Reading the interface between RecX and a minibinder

The binder covers a mostly helical surface of the regulatory protein RecX from Prevotellaceae, where nonpolar and aromatic side chains lie among charged and polar ones. The binder is itself a helical protein of 90 residues.

Target sequence: MADNNQYYQWATSRCAQKEYCRSEIAKKLLAKGATPDEVDDTLGRLEAESYIDEARYARAFVNDKFRFDHWGRIKIRYALRQKGVSDFDTDDALALIDDDDYRQALADFIASRRRTTKGDTPYAVNQKIARAAITRGFEPQMVFDALSVE

Starting binder: SEEEKVEEFTSLVYELAQAKTKEEAYEIVMKMVKLGVAPNTILEFLAGDVGEKFRKELKKYAGFRGAGYSEEDMKEFMKILESLLGLFDQ

Computed backbone of the complex, before any changes:
């Protein structure tokens, strides 16, 4: 039976190697047999000492998903919510994406998909591209605006 | 899994953006609610002329920022949703 100090020491060792959010550490502690109270105590210590920081996590997650996985904001926002990250931290992190960079990322995605997307009509092609872009997390109005420039 | 929920969510966003009737939109919205999508987030996914009308009407409810988890928040969301879905008939 592990005490709170053993959970804390294990958690700090993990946090030294990668960024974790509160819920990810909570899941790992529960899997190690920690009670809900032990989880809360450990998380509080980690937060007080900045081993975990939800705003910092959100910024890192946004940067990684946007720049390397080419996700749009809708998908990023939903994924962060599933991790229990607050709307405030999520919105602050998403605001760091430069608007011109974001619009360019969508334009690049559309151009890439247009080269490989087949369809019987220009409308059918555009519908397939819209589906791909929206399911990548780009805002529907922005996607349709980009495609409607007949 | 979290990944499956993310993929289901983004597929529903596309379906909602294509909805032509309030009945279609309502069914998709209810699926999103079951996925735990916040009510104010759902309303942001509407596109086109209806979507513009929704966003303008949503600004009139400036105090509504709920995550949609309490019974009271859900009742407020349903009231707003019914009002805005009437715009499909215009």
């Amino acid at each position: 039976m592990a005490d709170n100090n053993q959970y804390y020491q294990w958690a700090t060792s993990r946090c030294a190697q990668k960024e974790y959010c509160r819920s990810e550490i909570a899941k790992k502690l529960l899997a190690k047999g920690a009670t809900p109270d032990e989880v809360d105590d450990t998380l509080g210590r980690l937060e007080a000492e900045s081993y975990i920081d939800e705003a910092r996590y959100a910024r890192a997650f946004v940067n990684d998903k946007f720049r390397f996985d080419h996700w749009g904001r809708i998908k990023i926002r939903y994924a962060l919510r599933q991790k229990g990250v607050s709307d405030f931290d999520t919105d602050d992190a998403l605001a760091l994406i430069d608007d011109d960079d974001y619009r360019q990322a969508l334009a690049d995605f559309i151009a890439s998909r247009r080269r490989t997307t087949k369809g019987d009509t220009p409308y059918a092609v555009n519908q397939k591209i819209a589906r791909a872009a929206i399911t990548r997390g780009f805002e529907p109005q922005m996607v349709f605006d980009a495609l409607s420039v007949e | 899994s979290e990944e499956e929920k993310v993929e289901e969510f983004t597929s529903l966003v596309y379906e909602l953006a294509q909805a032509k009737t309030k009945e279609e939109a309502y069914e998709i919205v209810m699926k999103m609610v079951k996925l735990g999508v916040a009510p104010n987030t759902i309303l942001e996914f509407l596109a086109g002329d209806v979507g513009e009308k929704f966003r303008k009407e949503l600004k009139k409810y400036a105090g509504f920022r709920g995550a949609g988890y309490s019974e009271e928040d859900m009742k407020e969301f349903m009231k707003i949703l019914e009002s805005l879905l009437g715009l499909f008939d215009q």

All structures and effects on binding here are computed, not measured. Mutations are always in the binder, and each candidate is built on the running best, initially the starting design, and compared with it.

What follows from glutamine in place of Lys5 and tyrosine in place of Val6, both in helix 1?

Prediction: This candidate is a poorer predicted binder. Position 5 stays peripheral. Val6 rests against target Lys75, Tyr78 and Ala79, whereas tyrosine trades Ala79 for Thr135. The binder shifts and loses its salt bridges, perhaps to accommodate the ring.

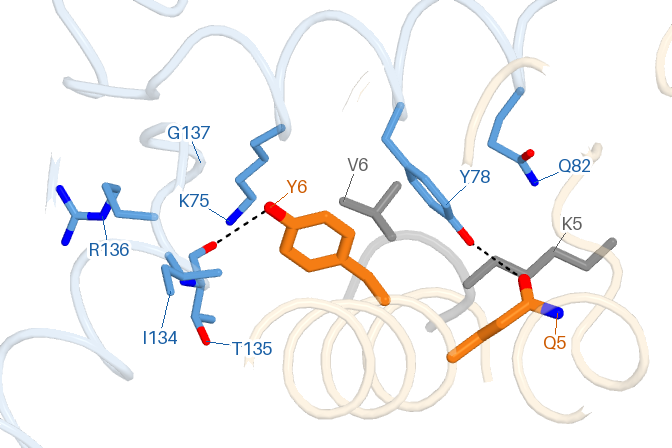
Tyrosine in place of Val6 and glutamine in place of Lys5 near target Lys75, Tyr78 and Thr135, with old side chains gray, new ones orange and target residues blue. Here and below, any dashes link polar atoms that lie close in one sampled model; a bond that most other predictions lack is treated as absent in the text.

How about histidine in place of Glu2, tryptophan in place of Val13 and aspartate in place of Tyr14?

Prediction: A far poorer predicted binder results, with no reliable placement. Glu2 had paired with target Lys27 and Lys83, while Val13 and Tyr14 covered the patch around target Ile134. Bulk or charge may suit that patch badly.

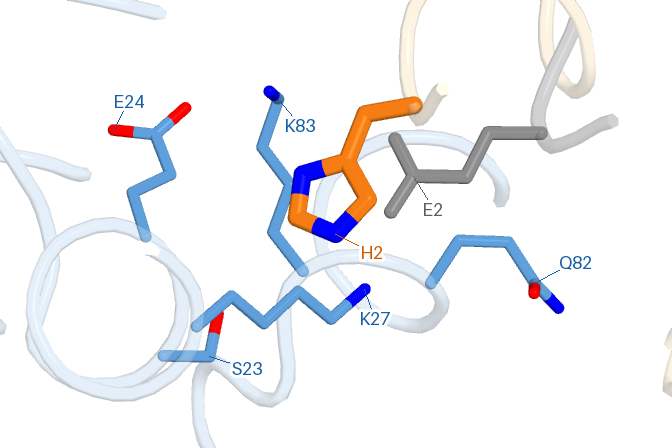
Histidine in place of Glu2, near target Lys27 and Lys83.

What comes of leucine in place of Thr10 and, in helix 3, phenylalanine in place of Thr41?

Prediction: The pair makes a better predicted binder, the new running best. Leucine gives up a hydrogen bond to the backbone of target Thr135 but reaches target Ile74. Position 41, previously without a steady partner, now lies against target Arg77, Tyr78 and Arg81. Either mutation may help by burying nonpolar surface.

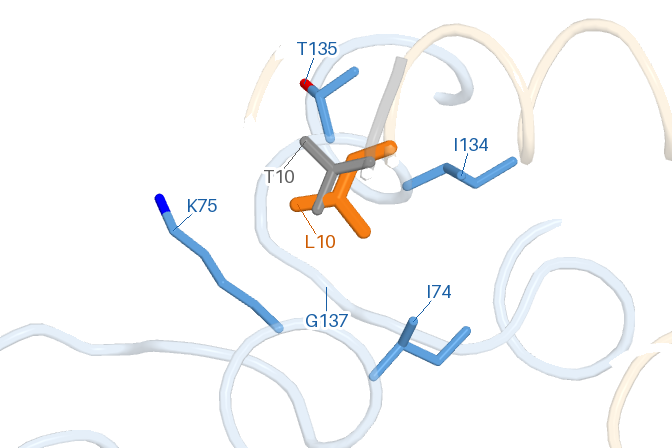
Leucine in place of Thr10, near target Ile74, Lys75 and Thr135.

What happens with glutamate in place of both Ser11 and Gly48?

Prediction: Predicted binding is about the same, and the running best stands. A salt bridge replaces Ser11's hydrogen bond to target Arg131, apparently an even trade. Position 48 has no lasting contact either way.

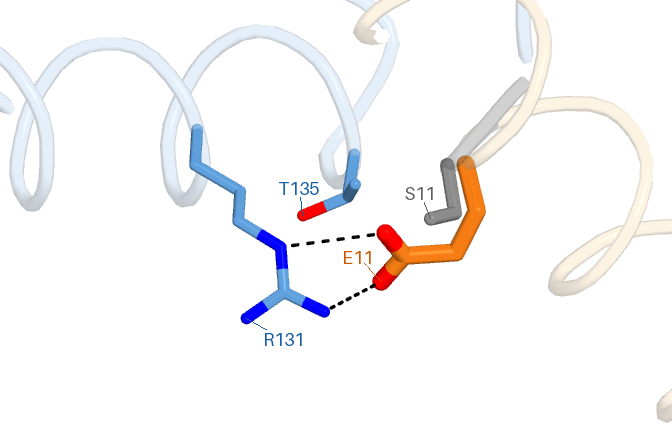
Glutamate in place of Ser11, near target Arg131 and Thr135.

How does helix 1 fare with leucine in place of Tyr14 and arginine in place of Gln18?

Prediction: The candidate is a far poorer predicted binder and cannot be placed with confidence. Tyr14 had hydrogen-bonded to target Gln127 and covered target Ala130, Arg131 and Ile134, while Gln18 only grazed the surface. Either mutation could be responsible.

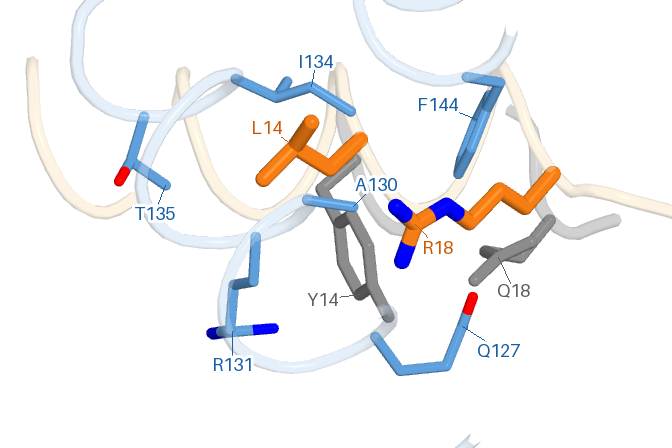
Leucine in place of Tyr14 and arginine in place of Gln18, laid onto the earlier pose near target Gln127, Arg131 and Phe144.

In helix 3, what about isoleucine in place of Phe45, glutamate in place of Gly48 and alanine in place of Asp49?

Prediction: This is a far better predicted binder and becomes the running best. Position 45 keeps touching target Ile74. Asp49 had pressed against target Ile74, Glu139 and Pro140; now the backbones of Ala49 and Val50 hydrogen-bond to target Gln141. Removing an acid from that partly nonpolar, partly acidic spot plausibly helps, although Glu48 also lies near target Glu139 and no mutation is isolated.

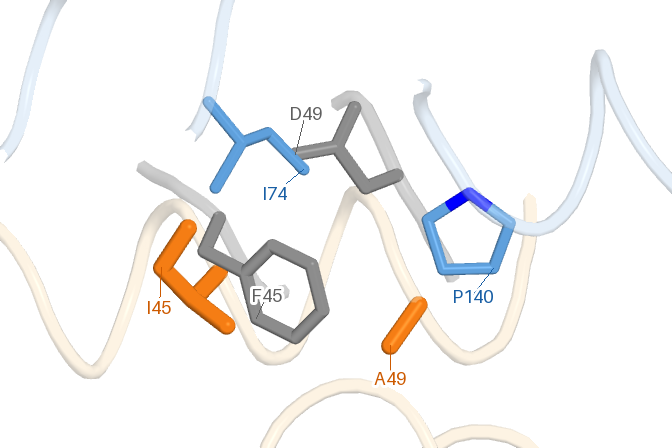
Alanine in place of Asp49 and isoleucine in place of Phe45 near target Ile74 and Pro140, with the old binder laid onto the new pose.

What is the effect of aspartate in place of Glu7 and glutamate in place of Asn40?

Prediction: Little changes in predicted binding, and neither is kept. Position 7 remains unengaged. Asn40's hydrogen bond to target Arg81 becomes a salt bridge, but repulsion from nearby target Asp87 may cancel any benefit.

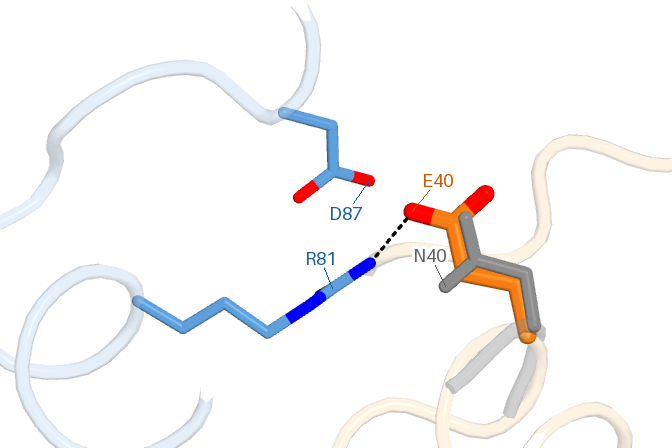
Glutamate in place of Asn40, near target Arg81 and Asp87.

How about leucine in place of both Glu2 and Lys5, with arginine in place of Ala49?

Prediction: Together they give a far poorer predicted binder. The leucines settle against target Gln82 and Tyr78, but positions 49 and 50 lose their backbone hydrogen bonds to target Gln141. Arginine may be too large for this close approach.

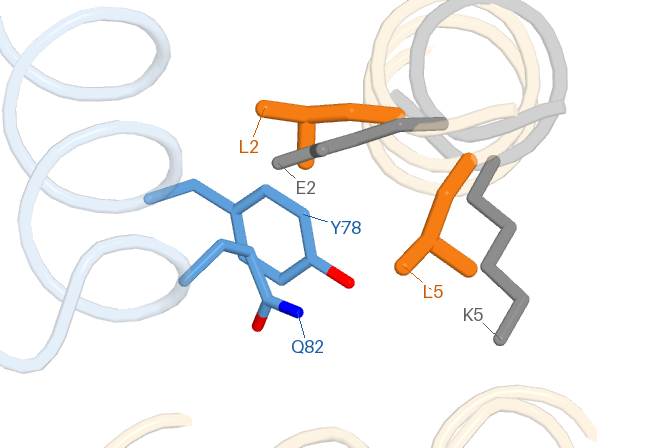
Leucine in place of Glu2 and Lys5, near target Tyr78 and Gln82.

What follows from tyrosine in place of Leu10 and serine in place of Ala49?

Prediction: This too is a far poorer predicted binder. Tyrosine keeps leucine's partners, target Lys75 and Thr135, but Val6 loses touch with that lysine. Serine meets target Pro140, and the backbone bonds to target Gln141 disappear. Crowding at either site is possible.

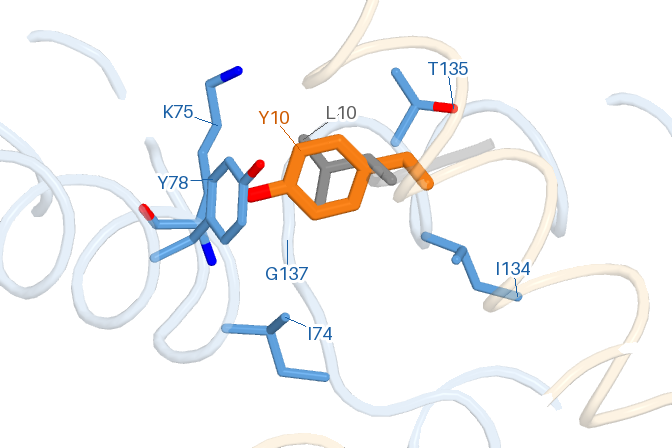
Tyrosine in place of Leu10, near target Lys75 and Thr135.

What happens with glutamate in place of Val6 and glutamine in place of Val50?

Prediction: A better predicted binder emerges and takes over as the running best. Glu6 preserves valine's packing against target Lys75 and Tyr78 and adds a salt bridge to the lysine. That seems the likelier source of the gain, since position 50 loses its bond to target Gln141.

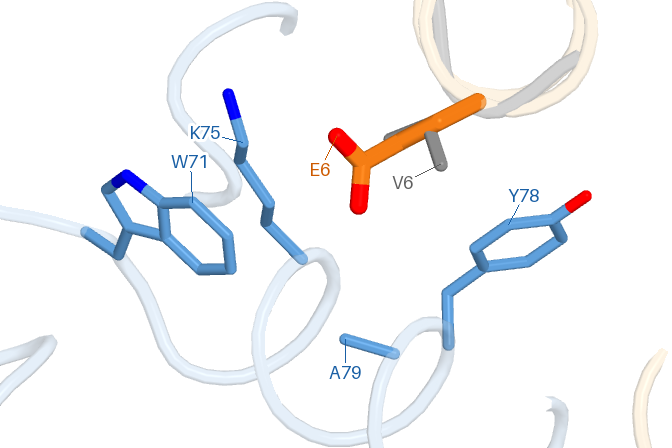
Glutamate in place of Val6, near target Lys75 and Tyr78.

How does the design respond to glutamine in place of both Phe9 and Leu10?

Prediction: It becomes a far poorer predicted binder. Phe9 had covered target Ile74 and Tyr78, and Leu10 target Lys75 and Thr135; the glutamines reach only that threonine. The binder shifts and Glu6 loses its contacts, suggesting that this stretch needs nonpolar anchoring.

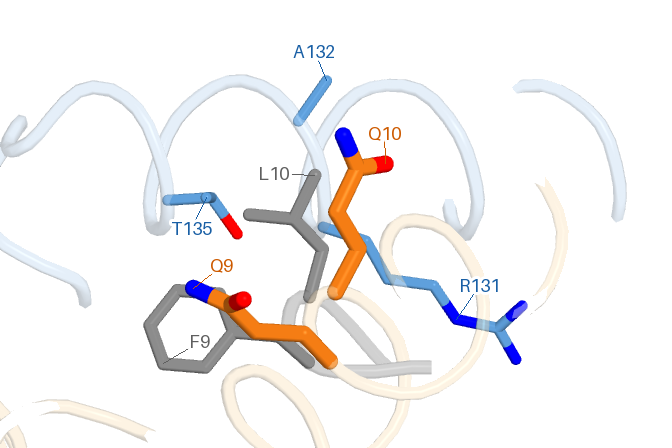
Glutamine in place of Phe9 and Leu10 near target Arg131 and Thr135, with the old binder laid onto the new pose.

What about valine in place of Tyr14 and aspartate in place of Glu44?

Prediction: The candidate is a comparable predicted binder and is not carried forward. Valine loses the hydrogen bond to target Gln127 but still touches target Arg131 and Ile134. The shorter Asp44 drops a salt bridge to target Arg77. Neither polar link appears essential, so losing tyrosine's ring is unlikely by itself to explain the earlier setbacks.

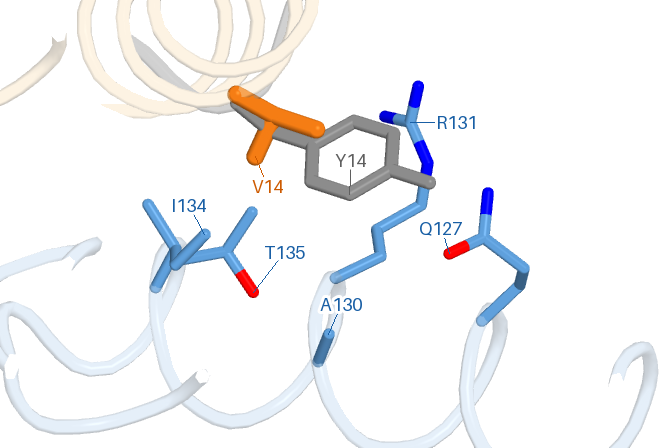
Valine in place of Tyr14, near target Gln127, Arg131 and Ile134.

What comes of isoleucine in place of Glu6 and tryptophan in place of Phe9?

Prediction: The result is a far poorer predicted binder. Isoleucine retains the packing but cannot form the salt bridge to target Lys75. Tryptophan keeps target Tyr78 and loses Ile74, while Val13 parts from target Ile74 and Pro140. The larger ring may prop the helix away.

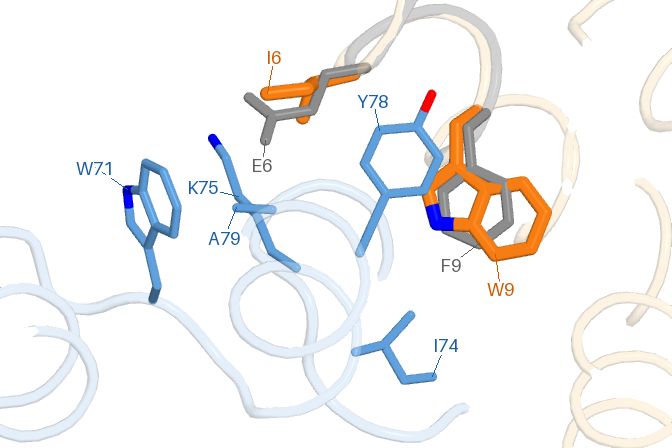
Isoleucine in place of Glu6 and tryptophan in place of Phe9, near target Ile74, Lys75 and Tyr78.

How about glutamine in place of Ser11, isoleucine in place of Phe41 and arginine in place of Glu52?

Prediction: These yield a poorer predicted binder. Position 11 still bonds to target Arg131, and position 52, in helix 4, stays unengaged. Ile41 merely brushes target Arg81, where the ring had also covered target Arg77 and Tyr78, and Asn40 loses its hydrogen bond. The missing ring is the likeliest cause.

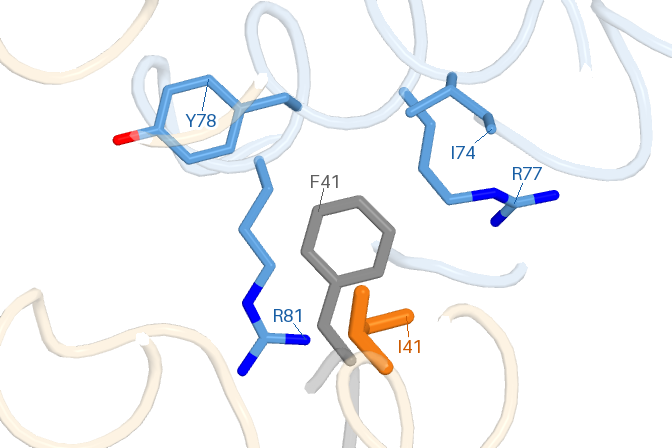
Isoleucine in place of Phe41, near target Arg77, Tyr78 and Arg81.

What is the effect of valine in place of Lys5, asparagine in place of Ser11 and glutamine in place of Arg55?

Prediction: Predicted binding holds roughly level, leaving the running best as it is. Asparagine maintains the hydrogen bond to target Arg131, and Lys5 and Arg55 had only glancing contacts to lose.

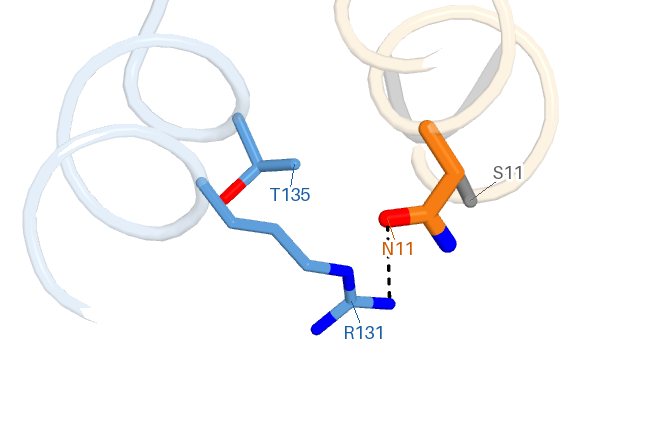
Asparagine in place of Ser11, near target Arg131 and Thr135.

What follows from asparagine in place of Gln18 and, in a loop, proline in place of Gly63?

Prediction: This is a similar predicted binder, and neither mutation is retained. The shorter Asn18 loses a hydrogen bond to target Gln127, apparently at little cost. Position 63 has no steady partner before or after.

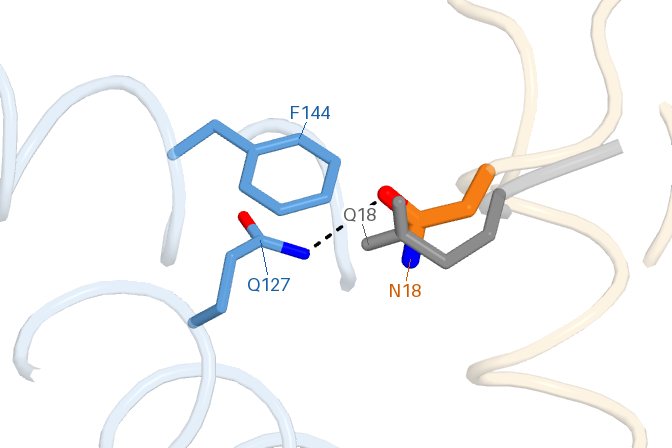
Asparagine in place of Gln18, near target Gln127 and Phe144.

What happens with glutamate in place of Ser11 and leucine in place of Pro39?

Prediction: Expected binding is essentially unchanged. A salt bridge to target Arg131 again seems worth no more than serine's hydrogen bond, and position 39, in helix 3, stays out of steady contact.

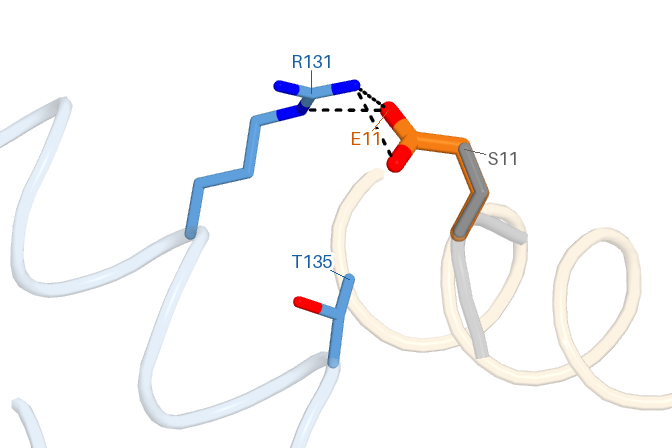
Glutamate in place of Ser11, beside target Arg131 and Thr135.

The best design overall carries Glu6, Leu10, Phe41, Ile45, Glu48, Ala49 and Gln50. It is a far better predicted binder than the start, with a confidently modelled interface.

Final binder: SEEEKEEEFLSLVYELAQAKTKEEAYEIVMKMVKLGVAPNFILEILAEAQGEKFRKELKKYAGFRGAGYSEEDMKEFMKILESLLGLFDQ

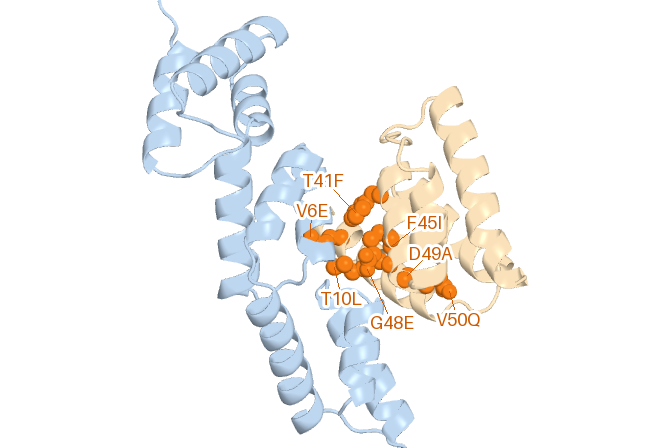
The whole final complex, with the target pale blue, the binder pale orange and side chains that differ from the start as orange spheres.

The predictions favor a nonpolar core with polar partners at its edge. In helix 1, Phe9, Leu10, Val13 and Ala17 cover the target surface from Tyr78 across Ile74 and Ile134 to Phe144, while an acid at position 6 pairs with target Lys75. Position 14 packs against target Ile134 as either tyrosine or valine, and position 11 accepts several polar partners for target Arg131. In helix 3, the favored combination is an aromatic ring at 41, a nonpolar side chain at 45 and a small alanine at 49.

Because the mutations come in groups, the cautions are inferences. The predictions disfavor larger rings at binder positions 6, 9, 10 and 13, glutamines at 9 and 10, aspartate at 14, leucine at 14 together with arginine at 18, and charged or polar side chains at 49. Extra salt bridges at 11 or 40 bring no clear predicted gain, so preserving the close fit of the core comes first.